Researcher: The target is a MoaD/ThiS family protein from a Thorarchaeota archaeon: MTARVRIRVKLYATLKRFAPPGVGLGEAFTLELEEGTIGEAIGRLGIPDDDVSIVMVNGVQVRDRNHVLNGGDLLVMFPPIGGGAGAY

The starting design is a 91-residue minibinder: MKEENKMTKKQLAQVIANALEDIVEEYESELSPEEVKEIKKVTEKILKEGIFTKKLIKKLFRLGKRLQKRFGYFSDSELNAIKQLEEILNQ

In silico complex, binder last:
Amino acid sequence: MTARVRIRVKLYATLKRFAPPGVGLGEAFTLELEEGTIGEAIGRLGIPDDDVSIVMVNGVQVRDRNHVLNGGDLLVMFPPIGGGAGAY
Amino acid sequence: MKEENKMTKKQLAQVIANALEDIVEEYESELSPEEVKEIKKVTEKILKEGIFTKKLIKKLFRLGKRLQKRFGYFSDSELNAIKQLEEILNQ
């Protein structure tokens, strides 16, 4: 028995490439989850875990990828500092 | 505020710096070249060079408040980061 969880997601910097087409700068988009965890959200968006540094839920940092989100939550994610190997 | 939810000064600066770079990209036509250069100088030192001096962080904070007042587009995440950074800087 699973109820789908419908959240809003906002991605920053290089993470924006994982957002659906048509999402503007500063805009959140809707994502439906089955388990409702932050880890599920990251996985469904296709974001490598090493590309996510800071995760915030409703303006508060959450480090636990097993944190269960509620419907209507705003999930905001930021990439690591430095952007990878030197060329970027 | 619980310790698990607390962000470090470095993390707060990262959040604010990322938000400022997105604002510059979105609103470049509404910013003078001098403003863009000022903002980019601060954000690049933080995001590309990993520099977190107190003077640089104070400059980042002032830029964040100024741009929020002008454009009003920061989410709760950025507003919370600005508030937390203000608390740290006032110690």

Where do they meet?

Modeller: The site includes the target's strand residues Tyr12, Ile54, Met56 and Phe78, Lys16 on a helix, and Leu25, Gln61, Arg63 and Ile81 in loops. The binder covers it mainly with helix 1, along with its N-terminal loop and helix 4. All structures and outcomes here are model predictions, plausible but never measured. Each mutant is compared with the template, the best design so far.

Researcher: The binder's Met7, in the N-terminal loop, rests against the target's Met56 and Gln61. What does Met7Leu do?

Modeller: The mutant ranks lower. Leu7 keeps only Gln61, the binder's Glu4 and Lys6 lose their backbone hydrogen bonds to the target's Arg63, and Val15 loses Ile54. Methionine's flexible, unbranched chain may seat this loop better.

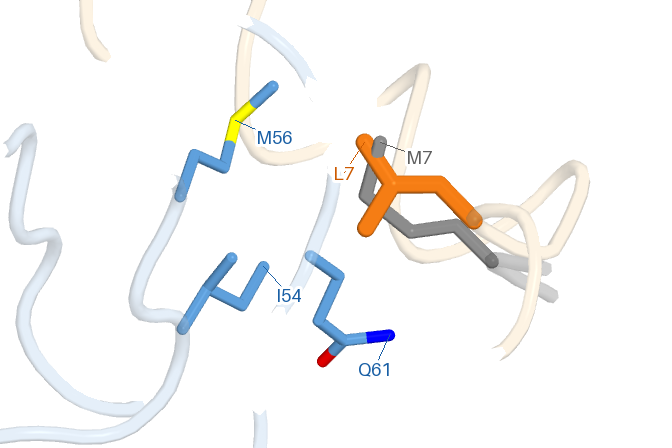
Met7Leu beside the target's Ile54, Met56 and Gln61, with the old side chain gray, the new one orange and target residues blue. Here and below, any dashes link polar atoms that lie close in one sampled model; the description keeps to bonds found in a majority of the models.

Researcher: Next door, Lys6 makes a backbone hydrogen bond to the target's Arg63. How about Lys6Trp?

Modeller: It is expected to hurt badly. The model cannot place the binder with confidence, and a backbone contact doesn't explain why the side chain matters so much.

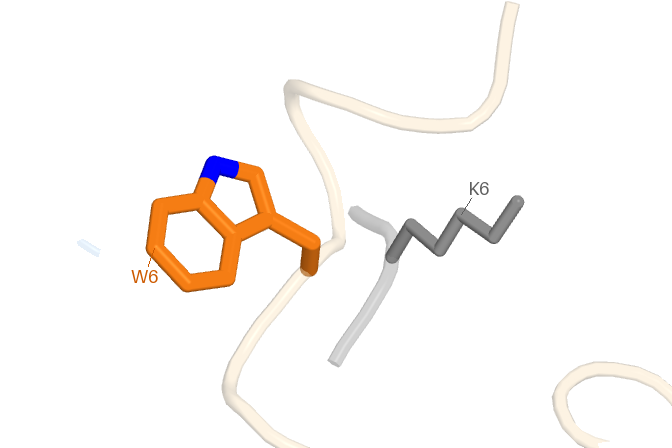
Lys6Trp, with no target residue near enough to draw.

Researcher: Asp22 on helix 1 touches the target's Tyr12 and forms a salt bridge with Lys16. And Asp22Glu?

Modeller: The modelled interaction gets much stronger, and this becomes the template. Glu22 keeps both partners, adds a salt bridge to the target's Lys10 and touches Leu25. An acid engaging both lysines probably suits this positive patch.

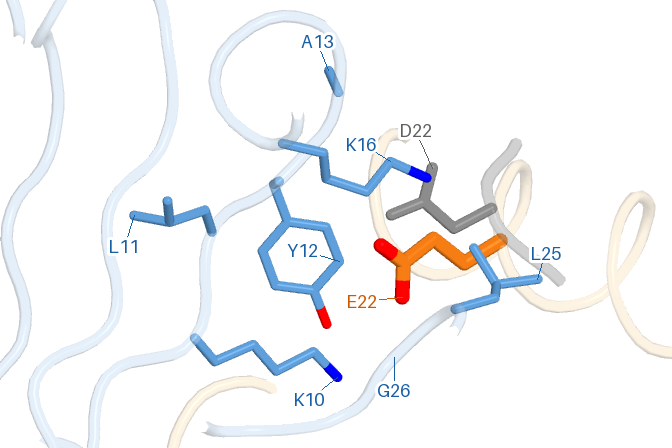
Asp22Glu with the target's Lys10, Tyr12, Lys16 and Leu25.

Researcher: The loop residue Phe52 lies against the target's Ile81, while Glu78 on helix 4 packs and hydrogen-bonds with Tyr12. What of Phe52Tyr with Glu78Asp?

Modeller: That mutant is a far poorer predicted binder. Tyr52 only grazes Ile81, and Asp78 keeps the hydrogen bond without the packing. Either loss could be responsible.

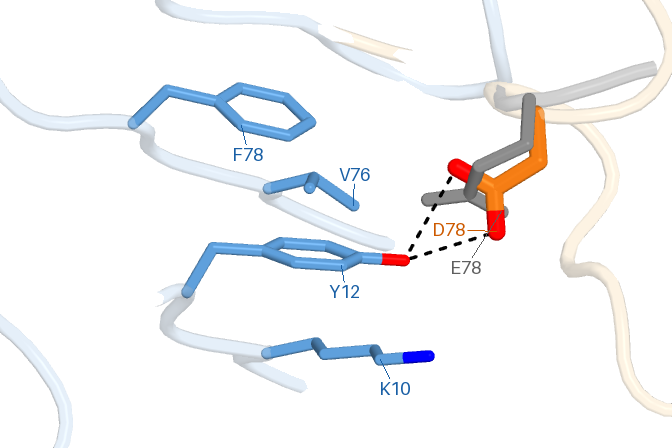
Glu78Asp with the target's Lys10, Tyr12, Val76 and Phe78.

Researcher: Glu3, near the N-terminus, brushes the target's Arg63. Gln14 on helix 1 touches Ile54 and Ile81 and hydrogen-bonds to Pro79's backbone. What happens with Glu3Pro and Gln14Ile?

Modeller: The modelled interface improves, and both carry forward. Pro3 has no stable contact, while Ile14 gives up the hydrogen bond but keeps both isoleucines. The binder's Val15 gains Met56, and Glu26 slips from Leu25. A nonpolar residue plausibly suits position 14, though the two effects can't be separated.

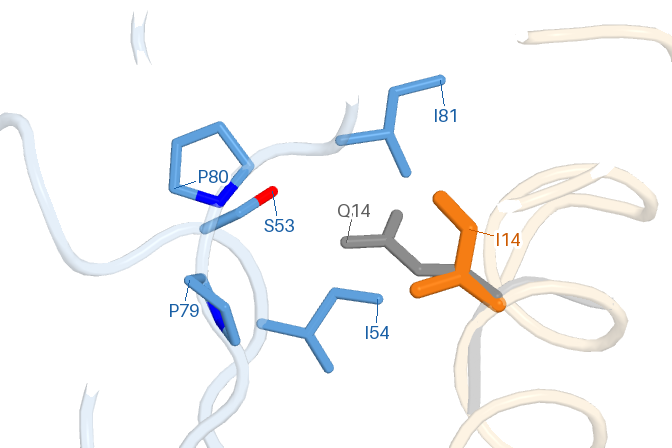
Gln14Ile with the target's Ile54, Pro79 and Ile81.

Researcher: Asn18 on helix 1 meets the target's Tyr12 and Phe78, and Ser77 on helix 4 meets Met56. How does Asn18Ile with Ser77Trp fare?

Modeller: It ranks far lower, with no reliable placement. Tryptophan may be too bulky for serine's space, or the branched isoleucine may fit poorly.

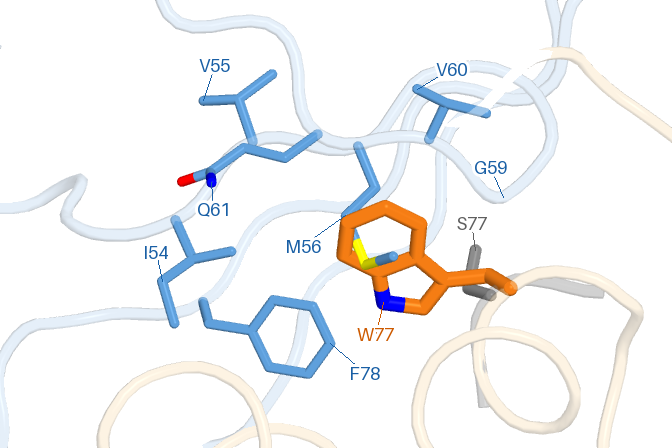
Ser77Trp, laid onto the template's pose, with the target's Met56, Gly59 and Phe78.

Researcher: Glu26 on helix 1 now hardly reaches the target's Leu25. What about Glu26Val?

Modeller: This is a better predicted binder and the new template. Val26 settles against Leu25, probably a more natural partner for a nonpolar side chain than for an acid. The binder's Ala19 also gains Tyr12, and Glu22 gains Gly26.

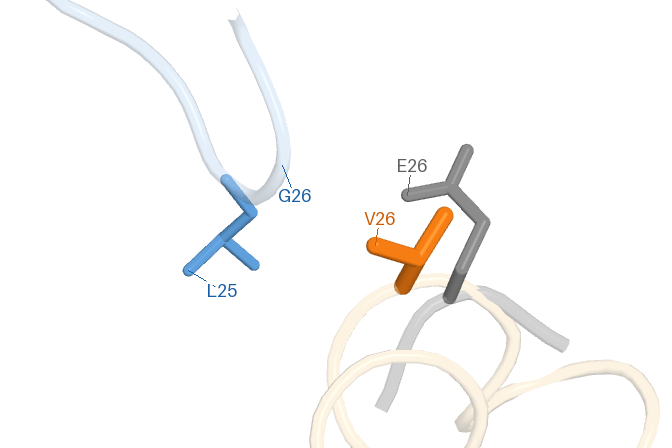
Glu26Val with the target's Leu25 and Gly26.

Researcher: Gln11 on helix 1 touches the target's Ile54 and hydrogen-bonds to Gln61, and Gly50, in a loop, skims Ile81. Suppose we have Gln11Arg and Gly50Ala?

Modeller: The modelled interface deteriorates sharply, leaving the binder's position uncertain. Arginine might disturb the hydrogen bond or be repelled by the target's Arg63, but alanine could also strain the loop.

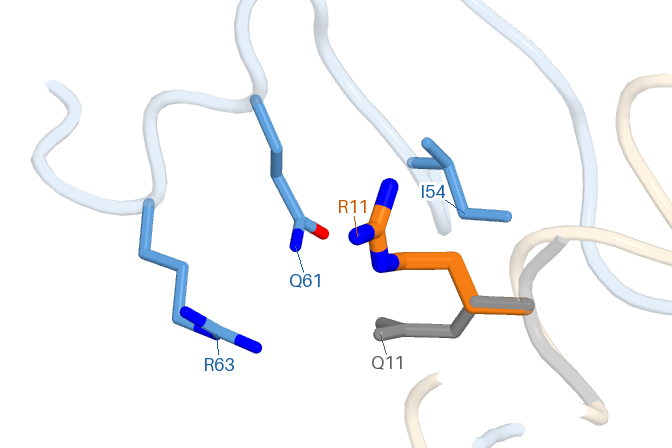
Gln11Arg, laid onto the template's pose, with the target's Ile54, Gln61 and Arg63.

Researcher: Met7 now contacts the target's Ile54, Met56 and Gln61, whereas Lys48 on helix 2 has no lasting partner. What follows from Met7Tyr with Lys48Leu?

Modeller: The pair is expected to hurt greatly, and no dependable arrangement emerges. Given the leucine result at position 7, I suspect the rigid tyrosine, although Lys48Leu may contribute.

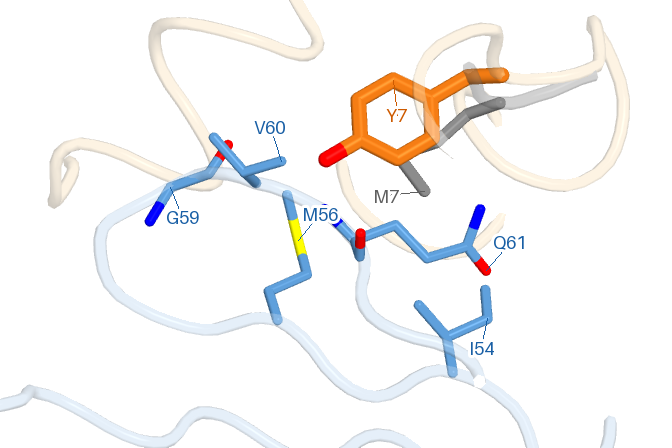
Met7Tyr, laid onto the template's pose, with the target's Ile54, Met56 and Gln61.

Researcher: Ala19 on helix 1 sits against the target's Tyr12. What is the effect of Ala19Gly?

Modeller: The modelled interaction gets much weaker. Gly19 scarcely meets Tyr12, and hydrogen bonds from the binder's Lys6 to Arg63 and Gln11 to Gln61 vanish, although Glu22 gains bonds to Lys16 and Gly26's backbone. Removing the methyl group probably costs both packing and helix stability.

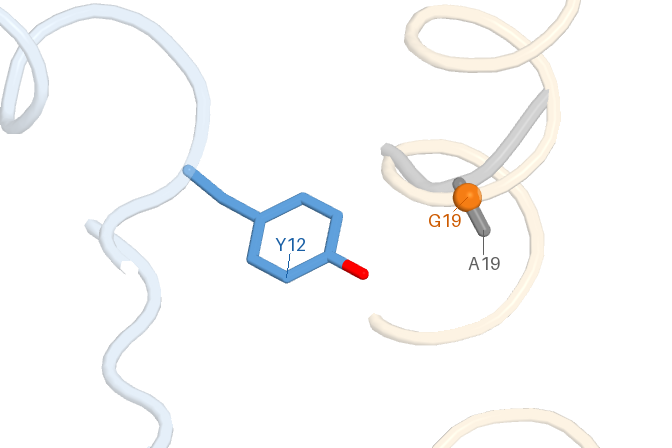
Ala19Gly with the target's Tyr12.

Researcher: Ser77 still touches the target's Met56. And Ser77Lys alone?

Modeller: It ranks much lower, and the model finds no convincing complex. A long, charged side chain probably fits badly in this close approach to Met56.

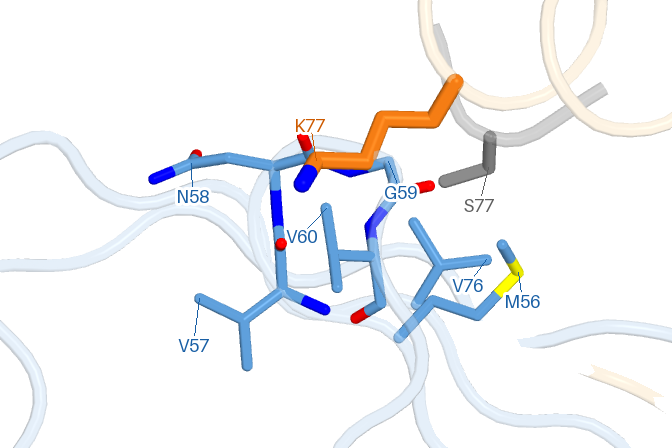
Ser77Lys, laid onto the template's pose, with the target's Met56, Gly59 and Val76.

Researcher: Glu25 on helix 1 forms a salt bridge with the target's Lys16. How does Glu25Ala compare?

Modeller: It is a much poorer predicted binder. Ala25 touches the target's Leu25, but that apparently cannot make up for the lost charge pair.

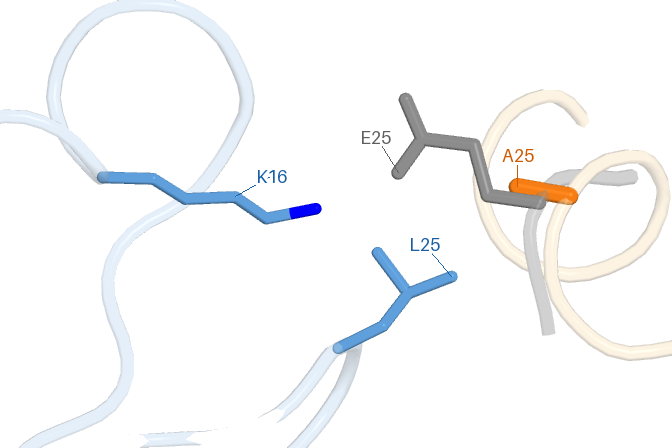
Glu25Ala with the target's Lys16 and Leu25.

Researcher: In this template, Glu22 pairs with the target's Lys10 and touches Tyr12 and Gly26, while Gly50 is just within reach of Ile81. What about Glu22Ala with Gly50Gln?

Modeller: The modelled interface deteriorates. Ala22 retains only Tyr12. Gln50 packs against Ile81 and Gly82, the binder's Tyr73 gains Lys10 and Gly26, and Ser77 gains Val76. The missing salt bridge may outweigh those additions, but Gly50Gln could share the blame.

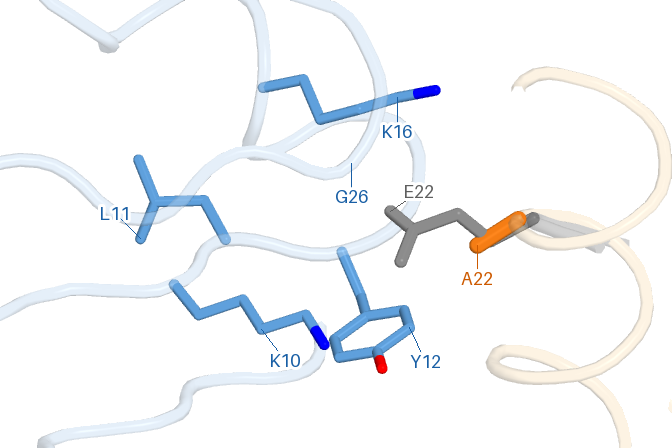
Glu22Ala with the target's Lys10, Tyr12, Lys16 and Gly26.

Researcher: With Glu22 making those same contacts, what does the reversal Glu22Asp do?

Modeller: The mutant ranks about level, so the template keeps glutamate. Asp22 bridges to both Lys10 and Lys16 and touches Tyr12, while the binder's Tyr73 picks up Gly26. Here charge seems to matter more than length. The earlier large gain may have depended on its surroundings, since aspartate then paired only with Lys16.

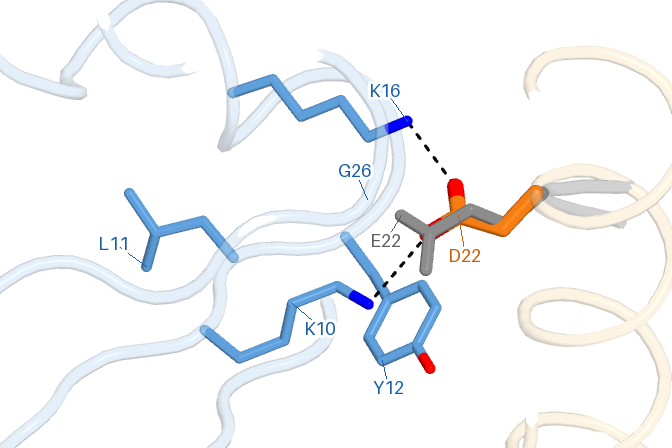
Glu22Asp with the target's Lys10, Tyr12, Lys16 and Gly26.

Researcher: Take Glu22, paired with the target's Lys10, and Ser77, against Met56. What comes of Glu22Lys with Ser77Asp?

Modeller: Together they are expected to hurt severely, and the binder has no well-defined placement. Lys22 would face two target lysines, and Asp77 would press a charge against a nonpolar residue. Either might be enough.

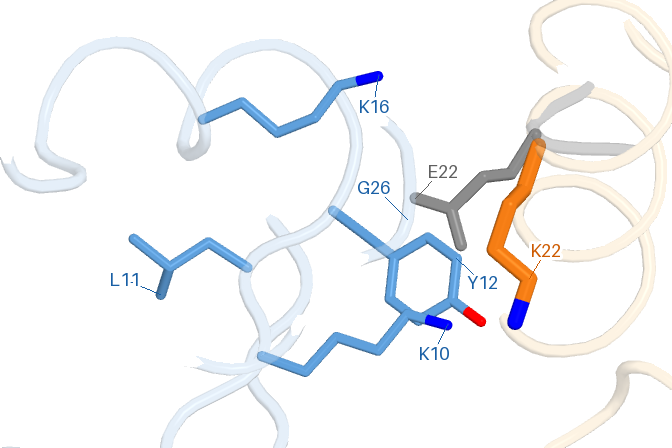
Glu22Lys, laid onto the template's pose, with the target's Lys10, Tyr12 and Lys16.

Researcher: Asn18 lies against the target's Tyr12 and Phe78, and the loop residue Ser75 lightly touches Leu74. How about Asn18Phe with Ser75Asn?

Modeller: The modelled interaction gets stronger, and both are kept. Phe18 contacts Tyr12, Ala13, Phe78, Pro79 and Ile81, while Asn75 packs against Leu74. The binder's Glu22 regains Lys16. Its Asn5 trades packing on Val60 for hydrogen bonds to Gln61 and Arg63, and Lys6 loses Arg63. An aromatic ring filling a nonpolar patch is an appealing explanation, but neither replacement appears alone.

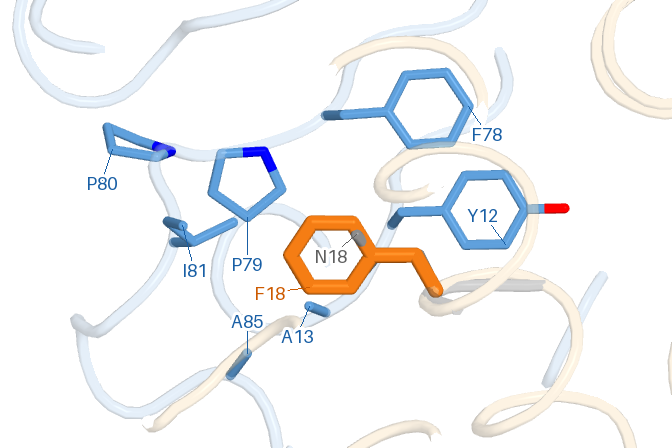
Asn18Phe with the target's Tyr12, Ala13, Phe78, Pro79 and Ile81.

Researcher: Which design is best overall?

Modeller: That last mutant, which carries Glu3Pro, Gln14Ile, Asn18Phe, Asp22Glu, Glu26Val and Ser75Asn. It ranks far above the start, with a confidently predicted interface: MKPENKMTKKQLAIVIAFALEEIVEVYESELSPEEVKEIKKVTEKILKEGIFTKKLIKKLFRLGKRLQKRFGYFNDSELNAIKQLEEILNQ

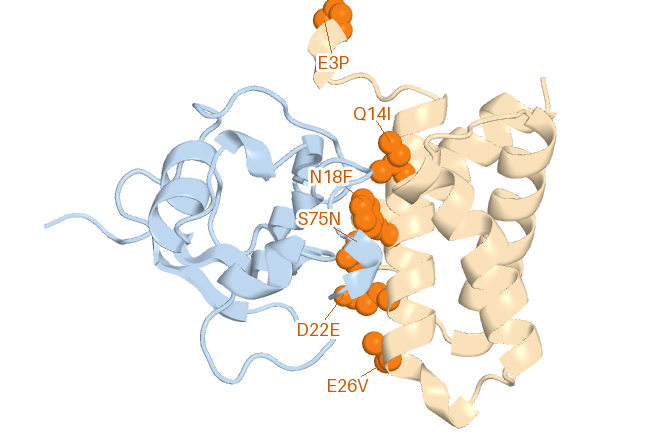
The final complex, with the target pale blue, the binder pale orange and side chains that differ from the start as orange spheres.

Researcher: So what does this target want from a binder?

Modeller: The predictions favor a nonpolar face on helix 1. The binder's Ile14, Val15 and Phe18 cover the target's Ile54, Phe78 and Ile81, with Ala19 against Tyr12 and Val26 against Leu25. Support for Ile14 and Phe18 comes only from paired replacements. They also favor acids beside that face: either one at 22 for the target's Lys10 and Lys16, and glutamate at 25 for Lys16.

Around the helix, they favor flexible Met7 and small Ser77 against the target's Met56. Gln11's hydrogen bond to Gln61, Phe52's packing on Ile81 and Glu78's hold on Tyr12 also look worth keeping, though the evidence again comes from pairs.

They argue against removing those acids, glycine at 19, tryptophan at 6, leucine at 7 and lysine at 77. Less certainly, they disfavor a positive charge at 11 or 22, tyrosine at 7, and other bulky or charged residues at 77.